Client: My target is integration host factor subunit alpha from Gammaproteobacteria: MREGKDVVEIFFESLREVLERGESIKLSGFGKFELRDKEQRPGRNPKTKEEIPITARRVVTFKPSQKLKARVENYAGSTE

My starting design is an 81-residue minibinder: SLAKRREAARLMAELMPLIEEFFIEVMKANKELEAAGKDDEKTTVAAINRLIDKYKEKTRVKGRRLFQLLKEIAAEEAANQ

In silico complex, binder last:
Amino acid sequence: MREGKDVVEIFFESLREVLERGESIKLSGFGKFELRDKEQRPGRNPKTKEEIPITARRVVTFKPSQKLKARVENYAGSTE
Amino acid sequence: SLAKRREAARLMAELMPLIEEFFIEVMKANKELEAAGKDDEKTTVAAINRLIDKYKEKTRVKGRRLFQLLKEIAAEEAANQ
Repeated sequence: MREGKDVVEIFFESLREVLERGESIKLSGFGKFELRDKEQRPGRNPKTKEEIPITARRVVTFKPSQKLKARVENYAGSTE
Repeated sequence: SLAKRREAARLMAELMPLIEEFFIEVMKANKELEAAGKDDEKTTVAAINRLIDKYKEKTRVKGRRLFQLLKEIAAEEAANQ
């Protein structure tokens, strides 16, 4: 019954739980997941010509660390 | 044994790019959802959950093998005390 559990699976399941709770998490060496409030976007009621803003909404954004960015660049290697 | 430790290190080195790829795909998903106007929290978390399932599968074989090797290494160290 425990055949599918491993360290990598535990990592991903823990991440899923945090995100489903609506919490932020910092992952050293990779980056962080942040909750951001997005501002309204203009919308209009055609009958009243009143702007009906799209409700401010919360999003989950992943911000990569400098370490992750550097690994991607280092993988590409240097030229010249 | 030294051979098992080297194989474990190799597996960790192979798993790291897959985990990094997961995070890159999350950033792409954030950008795509924002461009489509579908970047609310519920929709974004659903997209990330699909990526989690995808990368759990991509890492399963190597992750199980690494876990098994680490258990064997620990058993060898206990027997050598």

How does it sit?

Consultant: All structures and binding effects here are computed, not measured. Two binder helices cover a hydrophobic surface. In the first, F23 nestles among target F11, L27, F30, F33 and F62. In the second, I48 and I52 reach target L19 and F12, respectively. The connecting loop meets the target strand around V59.

Client: What comes of D to Q at position 40 with R to H at position 64?

Consultant: The variant ranks far lower. In the loop, Q40 loses a faint touch on target R57 to V59, while H64, in helix two, hydrogen-bonds to target D6's backbone. Salt bridges to target K38 disappear, suggesting a disturbed loop.

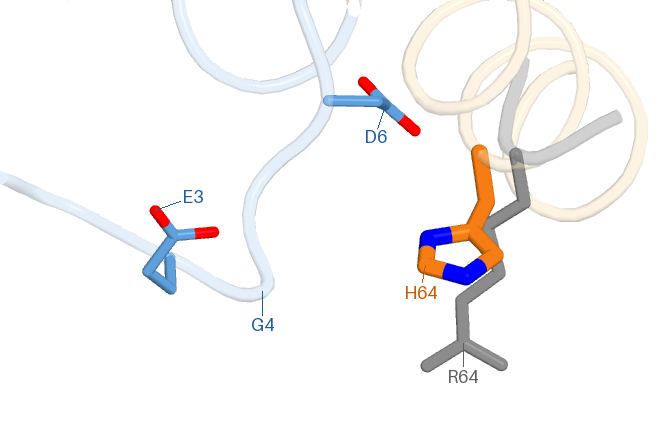
R to H at position 64 near target G4 and D6, with the old side chain gray, the new orange and target residues blue. The close-ups each come from a single predicted structure, whose polar contacts are dashed; the text follows the consensus of the predictions, so the two can differ.

Client: And E to L at position 20 with R to K at position 64?

Consultant: The ranking is essentially unchanged. In helix one, leucine gives up the salt bridge to target R71 but lies against R71 and Y75, perhaps an even trade. Binder K64 rests on target D6.

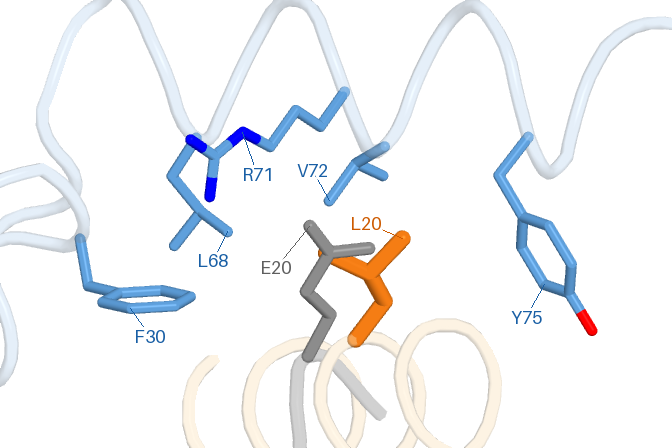
E to L at position 20, with target R71 and Y75.

Client: D to Y at position 39, plus Y to R at position 55?

Consultant: Predicted binding is weaker. Loop residue Y39 reaches target R57's backbone but forfeits aspartate's salt bridges to K38 and R57, a plausible cost. Binder R55 still touches target F12.

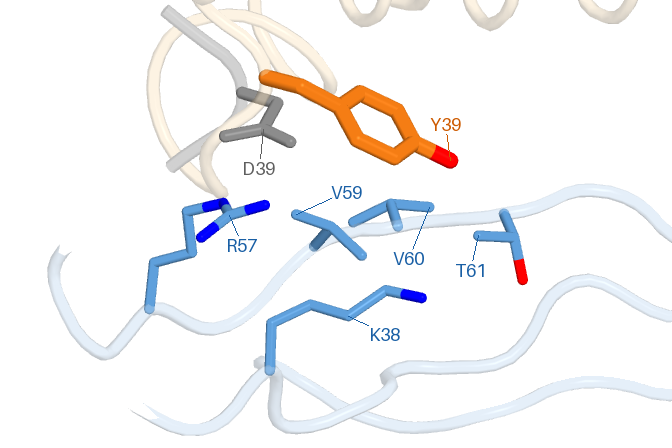
D to Y at position 39, with target K38, R57 and V59.

Client: V to R at position 26 and F to I at position 67?

Consultant: This ranks far lower, with no reliable placement. Binder V26 lay against target F33 and F62, an oily setting that probably resists a charge. F67, which touched target V7, changes too, so blame is uncertain.

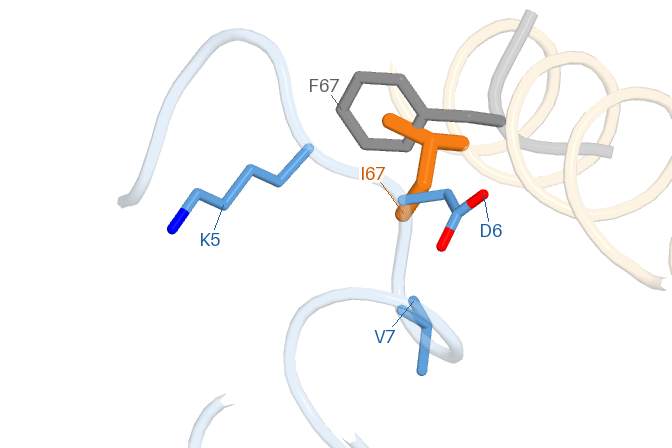
F to I at position 67, with target D6 and V7.

Client: I to V at position 19 with R to A at position 60?

Consultant: Predicted binding holds level. The smaller valine in helix one still reaches target F30, and position 60 in helix two only grazes target D6 either way.

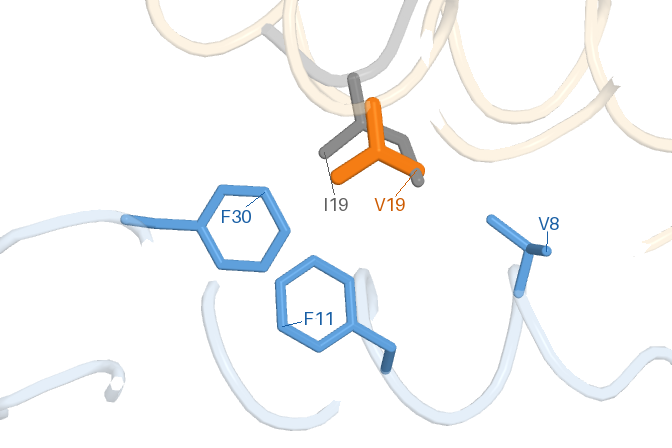
I to V at position 19, with target V8, F11 and F30.

Client: What about D to N at position 40 and I to E at position 52?

Consultant: They are computed to be strongly unfavorable, leaving the binding geometry uncertain. Binder I52 sat against target F12, L15 and R16, where burying a carboxylate could be costly. The loop substitution may also contribute.

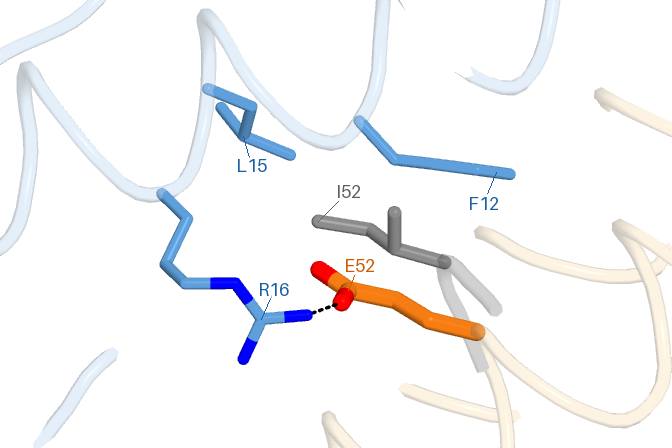
I to E at position 52, with target F12, L15 and R16.

Client: D to N at position 39, alongside N to D at position 49?

Consultant: That ranks lower. Neutral N39 loses the salt bridges to target K38 and R57. In helix two, D49 pairs with target R16 but brings negative charge near target E20, formerly a hydrogen-bond partner. Either could hurt.

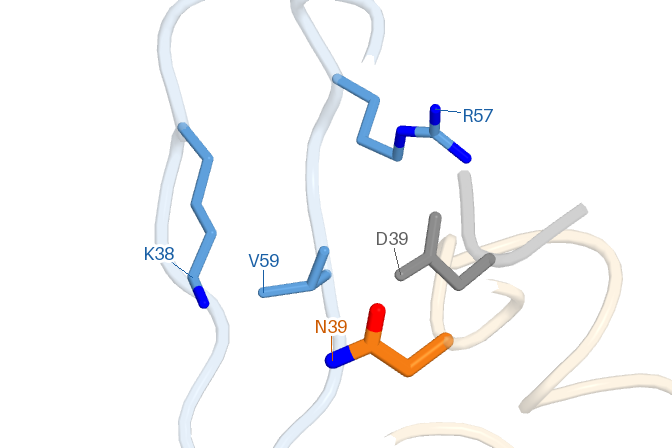
D to N at position 39, with target K38, R57 and V59.

Client: I to V at position 48 and N to Y at position 49?

Consultant: Binding is predicted to be much weaker, and no dependable arrangement emerges. Binder I48 contacted target L19 and F33, while N49 hydrogen-bonded to target R16 and E20. Shrinking one and enlarging its neighbor may spoil the fit.

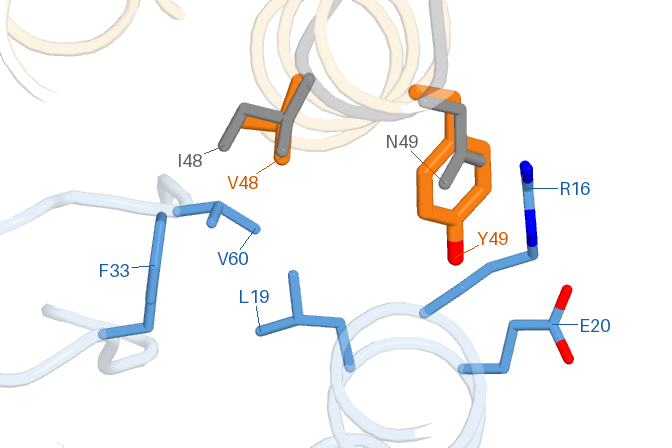
I to V at position 48 and N to Y at position 49, with target R16, L19, E20 and F33.

Client: A to P at position 3 with F to T at position 67?

Consultant: This ranks higher and becomes the running best. Where phenylalanine leaned on target V7, T67 hydrogen-bonds to its backbone and touches D6. Binder I24 also gains target Y75. Position 3 stays off the interface, so threonine is the likelier cause, though it is not isolated.

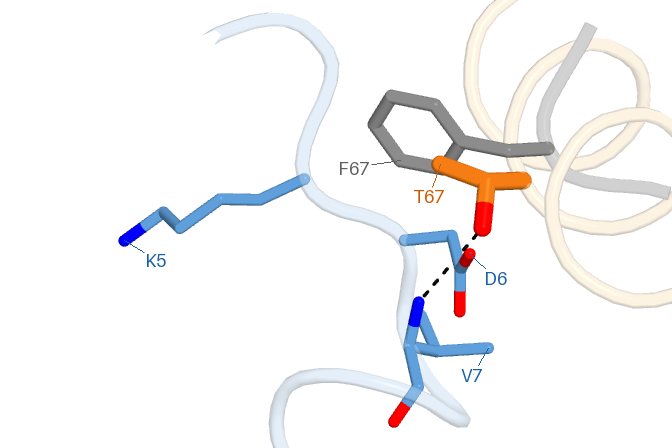
F to T at position 67, with target D6 and V7.

Client: From there, I to V at position 48 and K to Y at position 56?

Consultant: The variant falls far below the running best. Binder V48 retains target L19 and F33. In helix two, Y56 keeps target E9 and F12 but loses lysine's salt bridge to E13. Contacts with target Y75 also vanish; the cause is unclear.

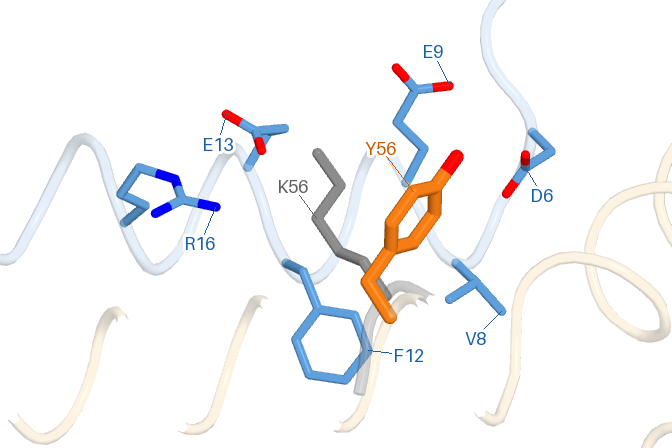
K to Y at position 56, with target E9, F12 and E13.

Client: D to E at position 40 and G to Y at position 63?

Consultant: The pair is computed to be highly unfavorable, without a trustworthy docking. Binder D40 touched target R57. G63, in helix two, skimmed target D6 and V8, possibly leaving no room for a ring.

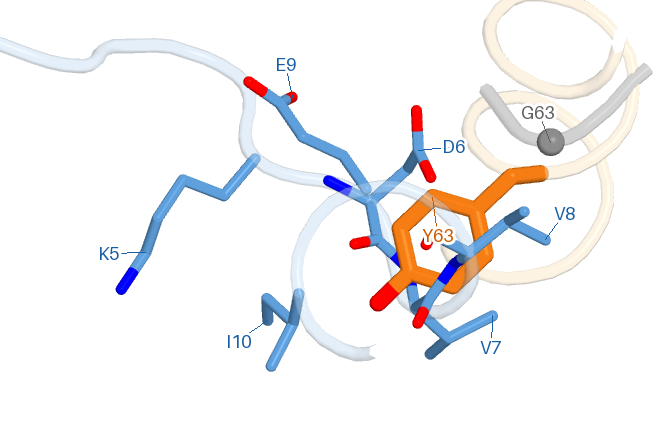
G to Y at position 63, laid onto the earlier design's pose, with target D6, V7 and V8.

Client: V to R at position 26 with L to I at position 66?

Consultant: It ranks far lower and has no credible placement. Binder L66 only brushed target V7. Both variants carrying R26 fare this way, suggesting that target F33 and F62 tolerate arginine poorly.

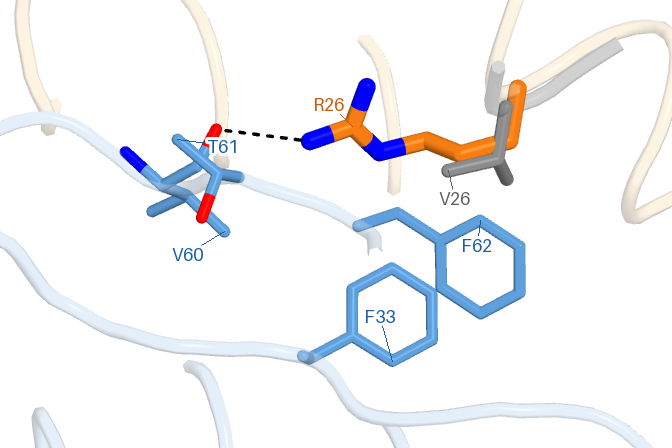
V to R at position 26, with target F33 and F62.

Client: V to M at position 26 and T to H at position 67?

Consultant: Much weaker binding is predicted. Binder M26 keeps target F33 and F62, but I48 loses F33, perhaps through crowding. H67 touches target D6 without threonine's hydrogen bond to the V7 backbone.

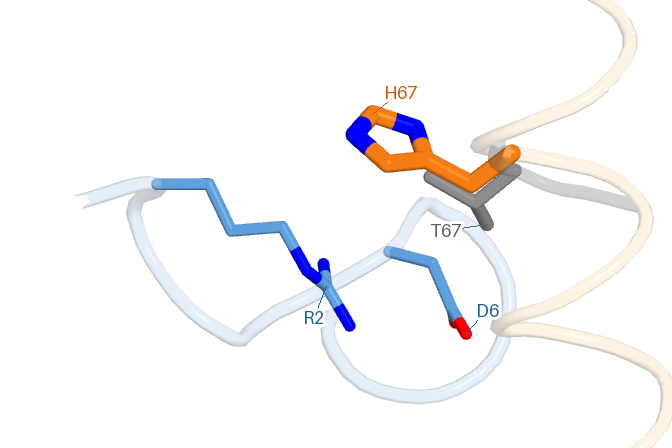
T to H at position 67, with the old binder laid onto the new pose, near target R2 and D6.

Client: R to W at position 64 with L to Y at position 70?

Consultant: The ranking barely moves. Tryptophan only grazes target D6, which arginine lay against, and position 70 makes no lasting contact. Both helix-two sites seem peripheral.

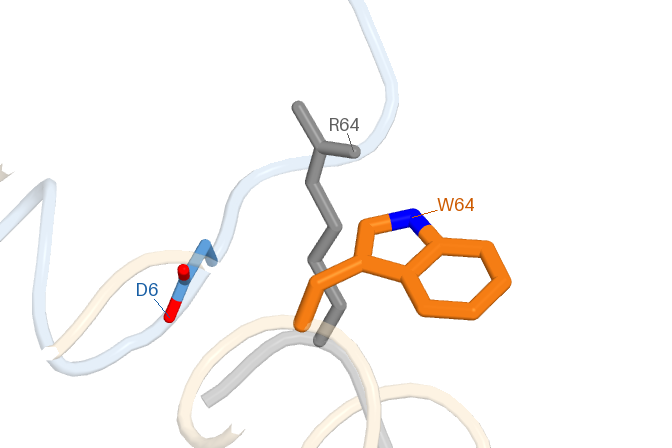
R to W at position 64, with target D6.

Client: M to K at position 27 and N to E at position 30?

Consultant: The computed effect is neutral. In helix one, K27 trades packing against target F62 and P64 for a hydrogen bond to F62's backbone. E30 keeps asparagine's bond there, loses the one to target V60 and touches T61. These exchanges may balance.

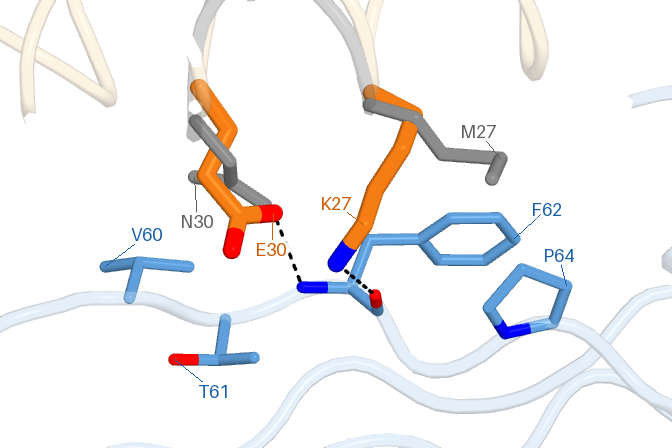
M to K at position 27 and N to E at position 30, with target V60, T61, F62 and P64.

Client: M to Q at position 12 with I to Y at position 19?

Consultant: This is predicted to bind more tightly and becomes the running best, retaining P3 and T67. Isoleucine reached only target F30; Y19 also meets V8, F11 and F12. Position 12 has no stable contact, so the ring filling this aromatic pocket probably explains the gain.

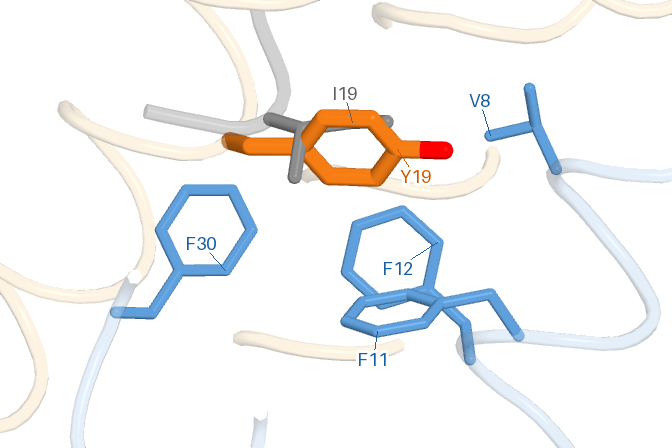
I to Y at position 19, with target V8, F11, F12 and F30.

Client: Y to T at position 19 and D to R at position 39?

Consultant: That ranks far lower. Binder T19 retains only target F30. R39 hydrogen-bonds to target T61 but loses the R57 salt bridge, and binder N30 loses its bonds to the target backbone. Both pocket and loop appear to suffer.

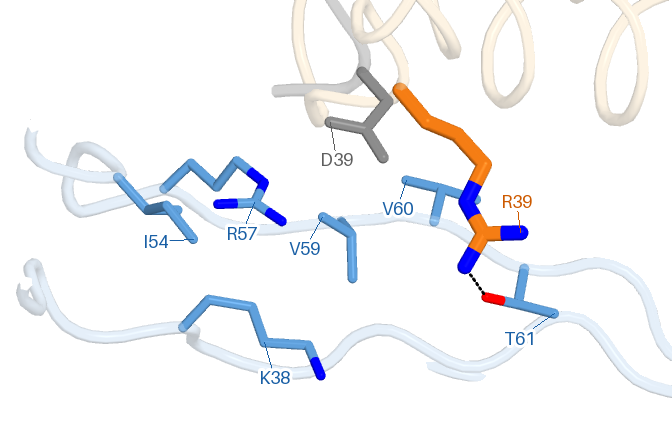
D to R at position 39, with target K38, R57 and T61.

Client: E to T at position 41 with K to L at position 56?

Consultant: Predicted binding is about the same. T41, starting helix two, keeps the backbone pairing with target R58 and swaps packing for another hydrogen bond there. L56 still covers target E9 and F12, so the lost E13 salt bridge seems dispensable, perhaps offset by relieved repulsion from R16.

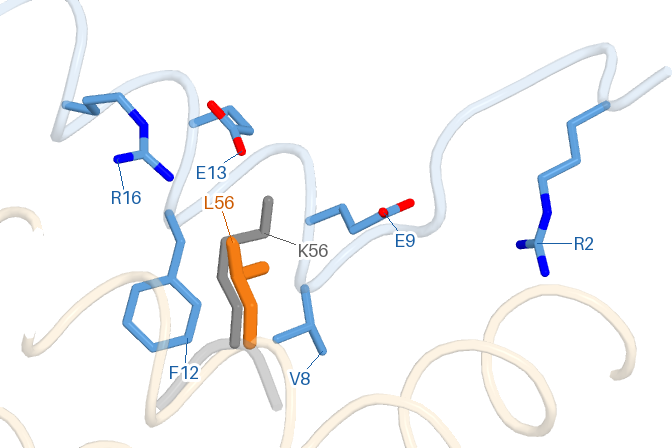
K to L at position 56, with target E9, F12, E13 and R16.

Client: K to Q at position 56 and G to L at position 63?

Consultant: These are computed to be very unfavorable. Binder Q56 replaces the salt bridge with hydrogen bonds to target E13 and R16. L63 presses on target V8, which binder L15 and Y19 lose, suggesting that bulk at 63 displaces them.

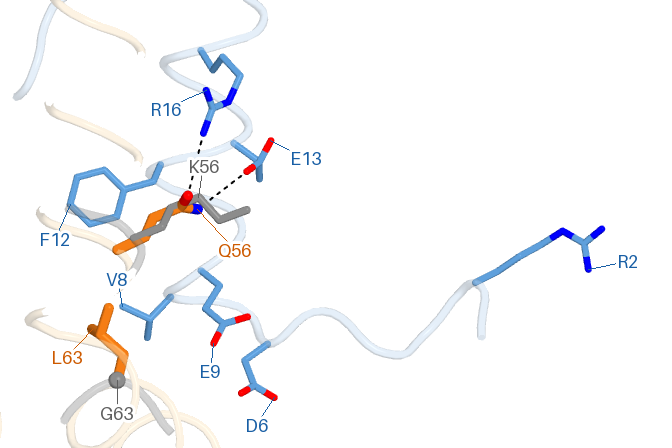
K to Q at position 56 and G to L at position 63, with target V8, E13 and R16.

Client: Which design is best overall?

Consultant: The one carrying P3, Q12, Y19 and T67. It ranks far higher than the start, with a confidently predicted interface: SLPKRREAARLQAELMPLYEEFFIEVMKANKELEAAGKDDEKTTVAAINRLIDKYKEKTRVKGRRLTQLLKEIAAEEAANQ

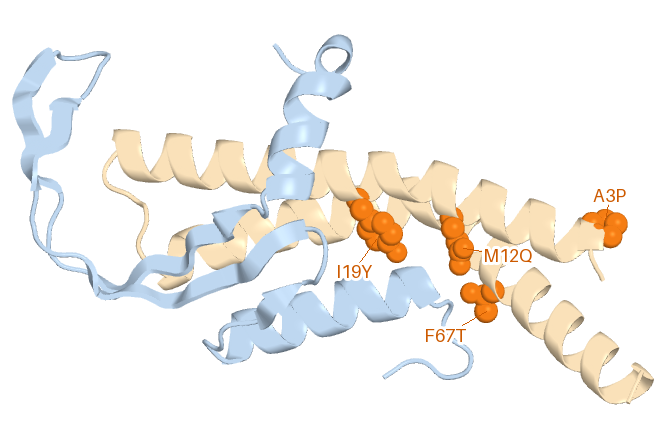
The final complex, with the target pale blue, the binder pale orange and substituted side chains as orange spheres.

Client: What does this target want from a binder?

Consultant: The predictions favor a hydrophobic core with polar edges, although paired substitutions leave individual credit uncertain. That means an aromatic at binder position 19 for target V8, F11, F12 and F30, supported by F23, compact V26, and isoleucines at 48 and 52. Around these, they favor threonine at 67 for target V7's backbone, aspartate at 39 near target R57, and asparagine at 49 between target R16 and E20.

They argue against charge at 26 or 52, bulk at 63, and replacing D39 or D40, though contacts do little to explain the latter's apparent importance. Positions 20, 27, 30, 41, 60 and 70 appear more tolerant.